Designing a helical minibinder against a bacterial response regulator

A protein that covers a mixed polar and nonpolar surface must replace the water it displaces from charged groups and backbone while fitting closely around the hydrocarbon between them. The site considered here, on a response regulator from Pseudomonadota, poses this problem across helices, strands and loops. All structures are computed, and every effect on binding described below comes from calculation rather than experiment.

The target sequence is: MRKVLCIEDDHDTAQEIASELRRVGFVVECADDGLRGLELALAGGFDAITLDRMLAGLDGLQVITRLRAAGVQTPVLMISALTDVDDRIRGLRAGGDDYLVKPFVSEEMATRIHVLLRRHID

The starting binder, of 77 residues, is: SEKDEAKAMVFALSRIITAILDIQELLQKIGSEEAKELFEKLKKIKKKVLALRKDYIDKYKRLKKEAEEEDRRTGRN

Computed backbone of the complex, before any changes:
């Protein structure tokens, strides 16, 4: 059974993500701040991560940068309200594997997670 | 169905936004006056596409909620 870590400080968004991923067969653990999310991701056991770009505490760019510096290669879907090209470039260059702009439908997010899992492991 | 069409529109508009971002990245590397001009035009188009996408997201979420309420009223899960 595949497991996803959802790092998102907005409760409604986190529930929308977790509910859809659970519906399609994932186990989901949520972290509501960047430091806790990074701690969980470093401990391992996740097949993919959804990572909000804008988080209280350690922001999403810092989370992915530190995760990759530690050698963790878990696929990451960056989720961001920022629509400018510079933010997308920064997220992907820091090690994000895909990028989704808010607002979104939960099925769109789940589709992108499935694509990442095929590319990374299959 | 109208719900499925709204979702399809969201997915299509998302692909358009990704394409705009890819083009803007290339235009930044070119850096000519013409490239800068096109970059700014694409920024304006991107805003309109994002607004339209939001309208279809709102429409899809409304139609999805209505379908779930109908399923409960008729005894379907």

The binder meets the target with two helices. Each design makes one edit to the working design, the best found up to that point, and is compared with it. An edit is carried forward only where stated.

1. Glutamate 25 to methionine alters a residue of the binder's first helix that rests against target Ile89. Predicted binding is essentially unchanged. Methionine also reaches target Val85 and Arg88, but the broader contact brings no evident benefit.

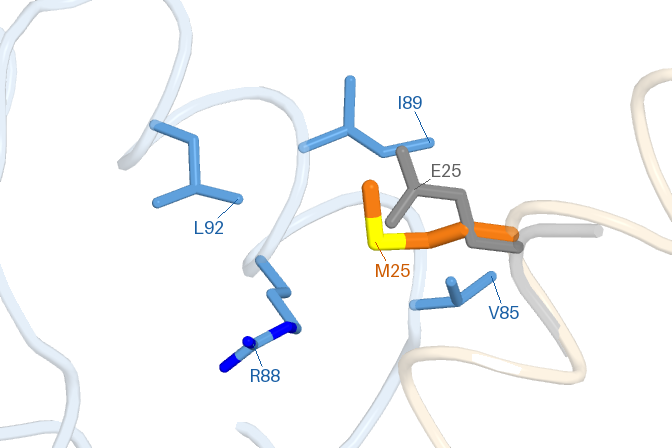
Glutamate 25 to methionine near target Val85, Arg88 and Ile89, with the old side chain gray, the new one orange and target residues blue. Here and below, any dashes link polar atoms that lie close in one sampled model; the discussion ignores those that don't recur across predictions.

2. Threonine 18 to aspartate changes a first-helix residue that only grazes target Arg88 and Arg112. The result is a large predicted gain. Aspartate forms a salt bridge with Arg112, and a carboxylate probably suits this positive patch better than a neutral hydroxyl. The edit enters the working design.

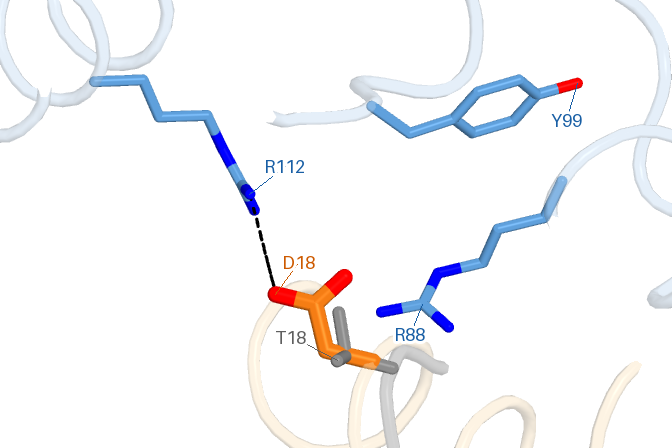
Threonine 18 to aspartate, with target Arg88, Tyr99 and Arg112.

3. Lysine 46 to glutamine, in the second helix, replaces a hydrogen-bond donor to the backbone of target Thr83. The two designs perform about equally in silico. Glutamine makes the same bond, which suggests that the positive charge is dispensable here.

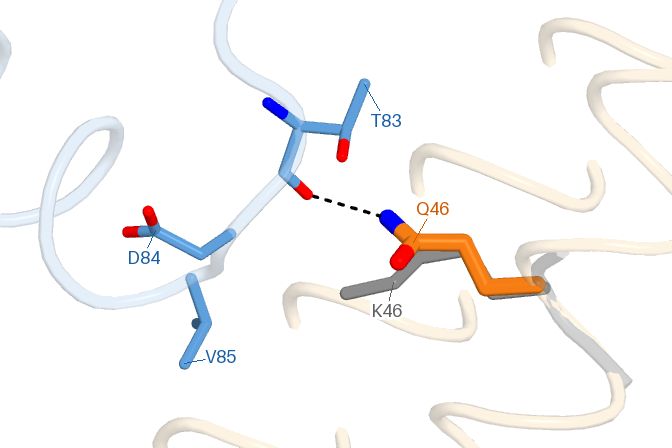
Lysine 46 to glutamine beside target Thr83, Asp84 and Val85.

4. Glutamate 25 to valine revisits the position lying against target Ile89. This edit is predicted to weaken binding. Valine still touches Ile89, and binder Asp18 gains a salt bridge to target Arg88, so the contacts do not explain the loss. A short, β-branched residue may suit this helix less well than glutamate or methionine.

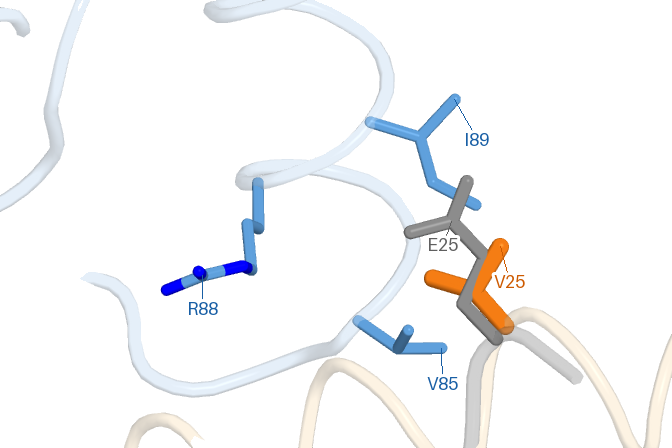
Glutamate 25 to valine, with target Val85, Arg88 and Ile89.

5. Lysine 54 to alanine shortens a second-helix side chain that, in the working design, only brushes target Pro103. Predicted binding stays much the same. Alanine makes no persistent contact with the target, so the lysine probably contributes little.

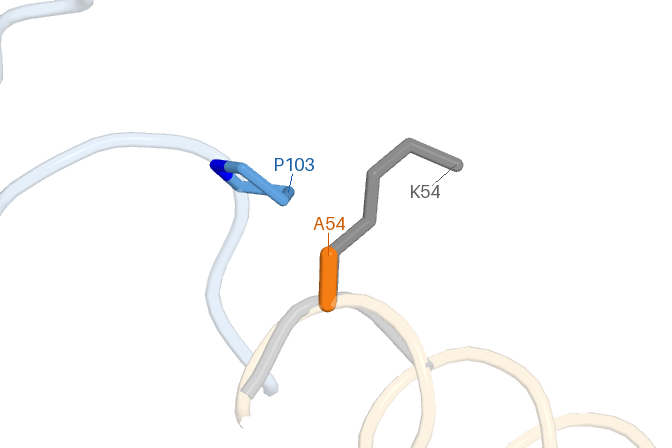
Lysine 54 to alanine near target Pro103.

6. Phenylalanine 11 to lysine exchanges a first-helix ring that lies against target Glu107 and Glu108. The design underperforms by a wide margin in silico. Despite the nearby acids, lysine finds no lasting partner. The ring likely serves by covering the hydrocarbon portions of these glutamates, a role that a flexible cation fills poorly.

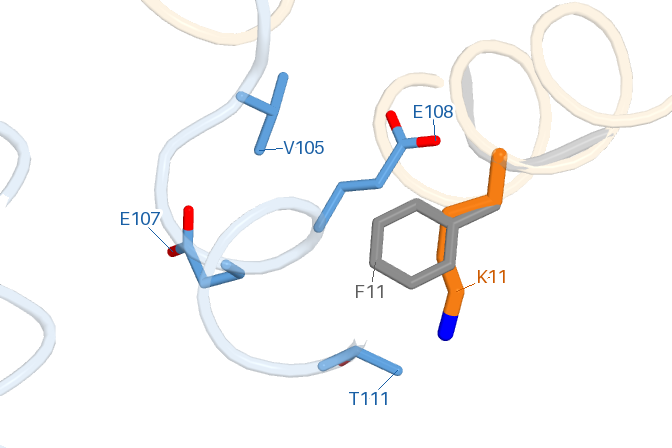
Phenylalanine 11 to lysine, with target Val105, Glu107, Glu108 and Thr111.

7. Lysine 64 to phenylalanine replaces the second-helix residue that forms a salt bridge with target Glu107. Predicted binding is reduced. The ring scarcely reaches Glu107, and although binder Lys7 now leans against that glutamate, this apparently does not make up for the missing ion pair.

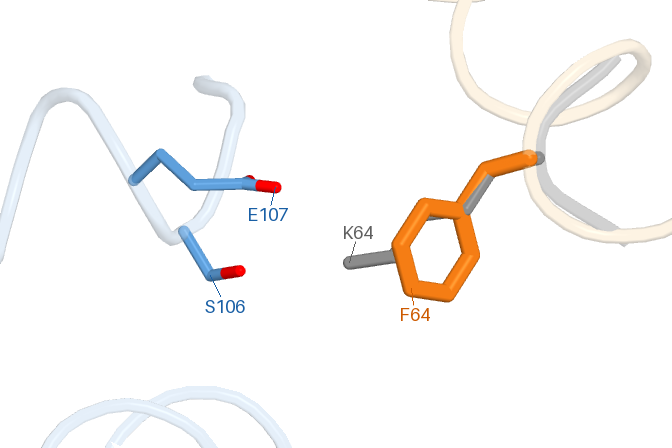
Lysine 64 to phenylalanine beside target Ser106 and Glu107.

8. Leucine 50 to arginine changes a second-helix residue in contact with target Thr83. The edit is computed to be unfavorable. Arginine keeps that contact, leaving the cause uncertain, although the cost of partly burying an unpaired charge is a plausible one.

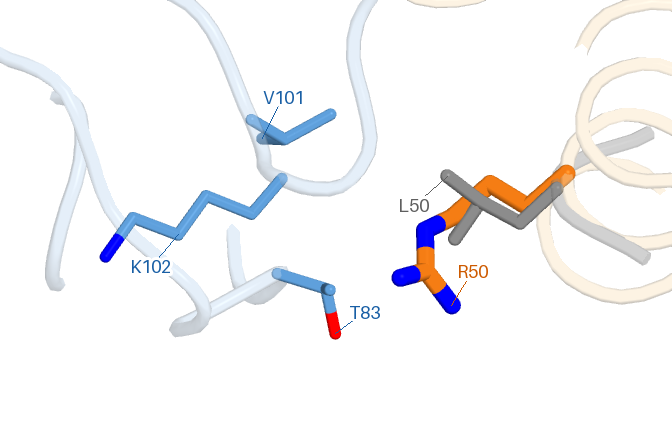
Leucine 50 to arginine, with target Thr83, Val101 and Lys102.

9. Glutamine 28 to methionine substitutes a first-helix residue hydrogen-bonded to target Asp86. There is no appreciable predicted gain or loss. Methionine gives up the bond and settles against target Ile89, perhaps trading one modest interaction for another.

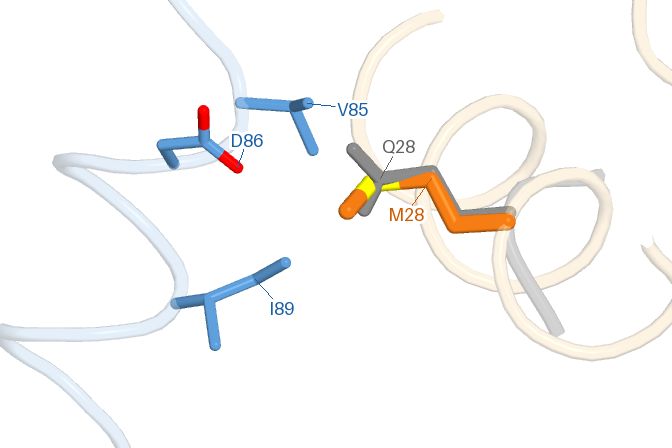
Glutamine 28 to methionine near target Val85, Asp86 and Ile89.

10. Isoleucine 57 to leucine moves a methyl branch in a second-helix side chain seated on the target loop of Pro103, Phe104 and Val105. A large predicted loss follows. Leucine touches the same residues, so the identity of its partners offers no explanation. Because the two are isomers, the loop probably discriminates by shape.

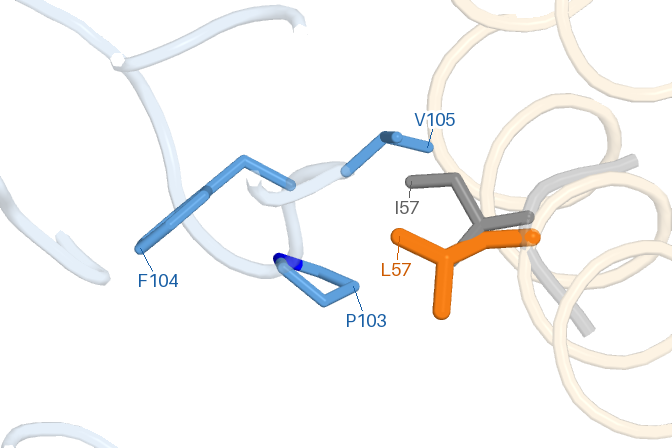
Isoleucine 57 to leucine against target Pro103, Phe104 and Val105.

11. Lysine 61 to histidine alters the second-helix partner in a salt bridge with target Glu16. Predicted binding holds roughly level. Histidine makes only glancing contact with Glu16 and Phe104, suggesting that this ion pair matters less than the one between binder Lys64 and target Glu107.

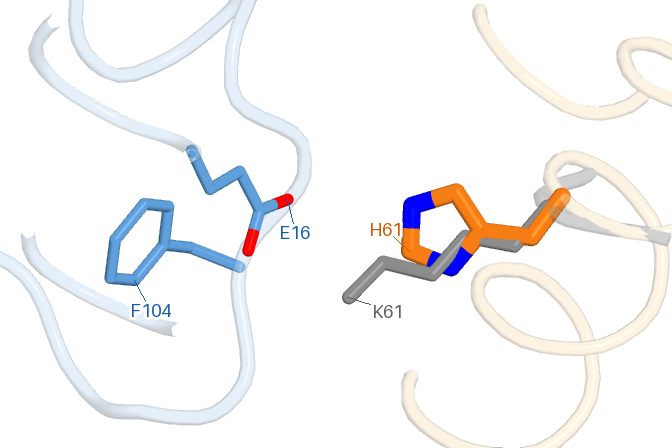
Lysine 61 to histidine, with target Glu16 and Phe104.

12. Tyrosine 60 to tryptophan enlarges a second-helix ring that rests on target Val105 and Glu107 and hydrogen-bonds to the latter. Predicted binding is sharply reduced. Tryptophan retains only the Val105 contact, and binder Lys64 loses its salt bridge to Glu107, while binder Lys7 comes to touch that residue. The bulkier ring, lacking a hydroxyl, seems to disrupt the polar arrangement around this glutamate.

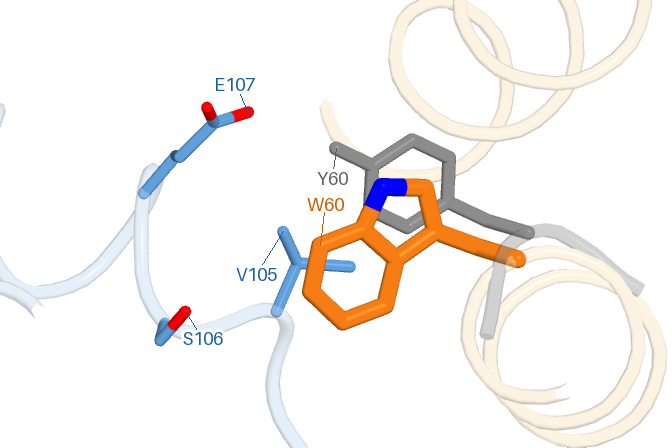
Tyrosine 60 to tryptophan beside target Val105, Ser106 and Glu107.

13. Arginine 53 to tyrosine replaces a second-helix residue that hydrogen-bonds to the backbone of target Val101 and Pro103 and forms a salt bridge with Glu108. The edit is computed to be strongly unfavorable. Tyrosine lies against Val101 and hydrogen-bonds to the Pro103 backbone and Glu108; elsewhere, binder Ser14 bonds to target Arg112 and binder Lys7 touches Glu107. Even so, a neutral hydroxyl apparently cannot replace the charge and multiple donors of a guanidinium group.

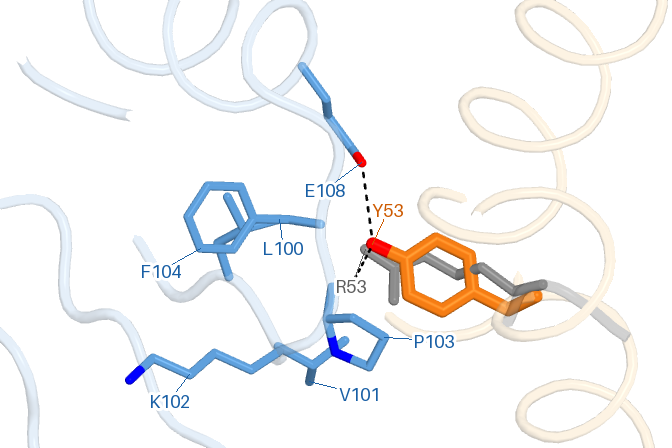
Arginine 53 to tyrosine, with target Val101, Pro103 and Glu108.

14. Leucine 21 to glutamine changes a first-helix residue lying against target Val85 and Arg88. The effect on predicted binding is negligible. Glutamine keeps both contacts, implying that at this side-chain size polarity makes little difference.

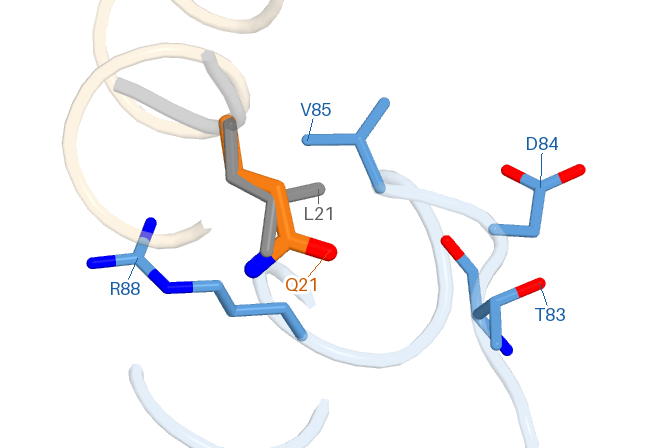
Leucine 21 to glutamine near target Val85 and Arg88.

15. Leucine 21 to tryptophan places an indole at the same position against target Val85 and Arg88. This design outperforms the working design in silico. Tryptophan keeps those contacts, extends to target Thr83, Tyr99 and Val101, and hydrogen-bonds to the Thr83 backbone; binder Lys7 also meets target Glu107. The ring probably fills space that leucine and glutamine leave open while satisfying a backbone acceptor. The edit is carried forward alongside Asp18.

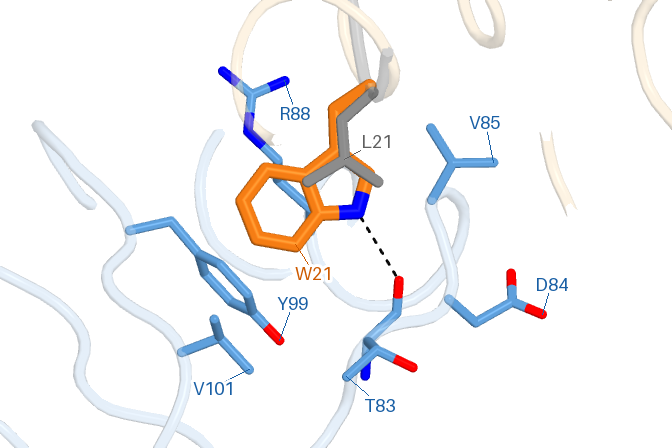
Leucine 21 to tryptophan among target Thr83, Val85, Arg88, Tyr99 and Val101.

16. Tyrosine 60 to isoleucine puts an aliphatic residue in place of the ring that touches target Val105 and hydrogen-bonds to Glu107. The outcome is a predicted loss. Isoleucine hardly reaches Val105. Binder Lys61 and Lys64 lose their salt bridges and binder Phe11 its contact with target Thr111, although binder Lys7 pairs with Glu107. As with tryptophan, losing the tyrosine's fit and hydroxyl appears to unsettle neighboring contacts.

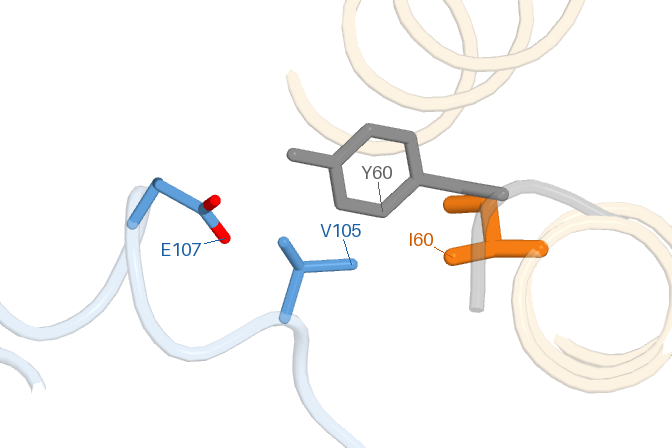
Tyrosine 60 to isoleucine, with target Val105 and Glu107.

17. Arginine 53 to isoleucine exchanges the side chain linking target Glu108 with the backbone of Val101 and Pro103. It is predicted to weaken binding greatly. Isoleucine only skims Pro103, and a new hydrogen bond from binder Ser14 to target Arg112 does not compensate. Together with the tyrosine result, this points to a need for a long, cationic donor.

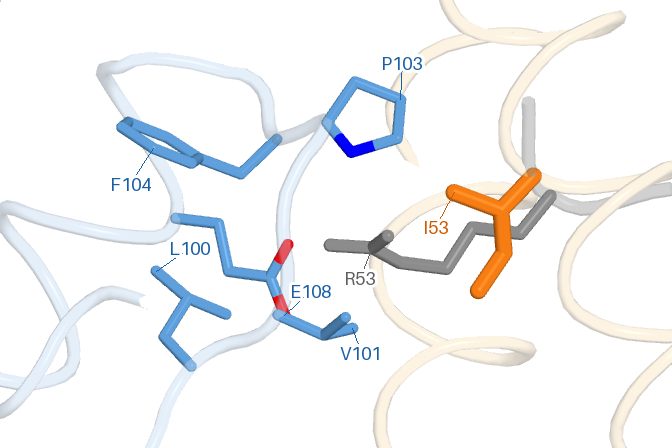
Arginine 53 to isoleucine near target Val101, Pro103 and Glu108.

18. Aspartate 22 to serine replaces a first-helix residue in a salt bridge with target Arg88. Predicted binding is about the same. Serine is left with only marginal contact to Arg88, so this ion pair probably adds little net stability.

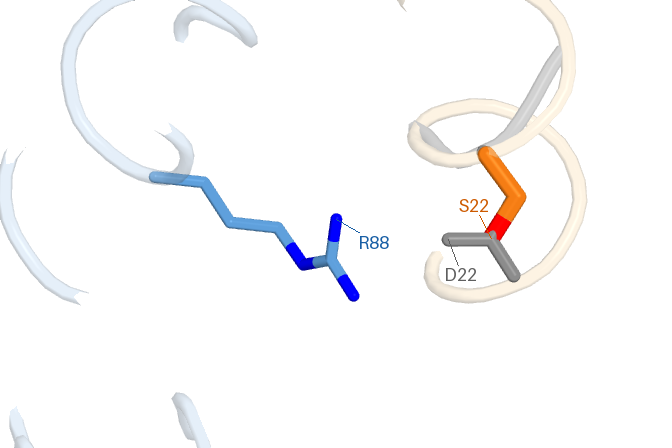
Aspartate 22 to serine beside target Arg88.

The best design overall is design 15, which combines threonine 18 to aspartate with leucine 21 to tryptophan. It far outperforms the starting binder in silico, and its interface is predicted with confidence.

Its sequence is: SEKDEAKAMVFALSRIIDAIWDIQELLQKIGSEEAKELFEKLKKIKKKVLALRKDYIDKYKRLKKEAEEEDRRTGRN

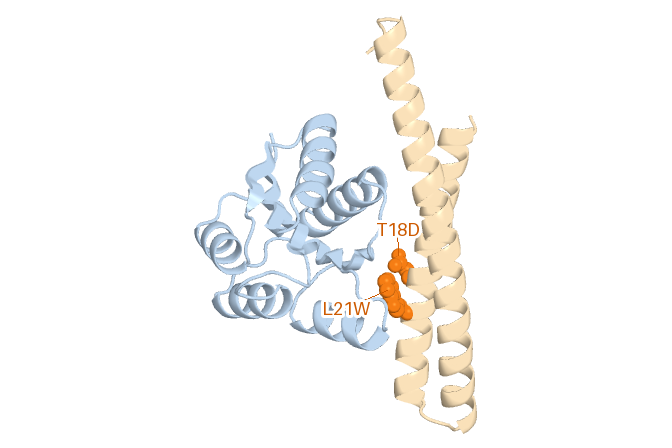
The whole final complex, with the target pale blue, the binder pale orange and the side chains that differ from the start as orange spheres.

On the binder's first helix, the predictions favor an aspartate at position 18 to pair with target Arg112, a tryptophan at 21 to span the surface from target Thr83 to Val101, and a phenylalanine at 11 over target Glu107 and Glu108. On the second helix, they favor arginine at 53 for target Glu108 and the nearby backbone, isoleucine at 57 on the target's Pro103 to Val105 loop, and tyrosine at 60 with lysine at 64 to engage target Glu107. Binder positions 22, 28, 46, 54 and 61 tolerate the substitutions tried.

The predictions argue against a positive charge in place of binder Phe11 or Leu50, valine at 25, and uncharged replacements for Arg53 or Lys64. Even conservative exchanges at 57 and 60 are computed to be costly, so a binder for this site is expected to need side chains matched in shape as well as in chemical class.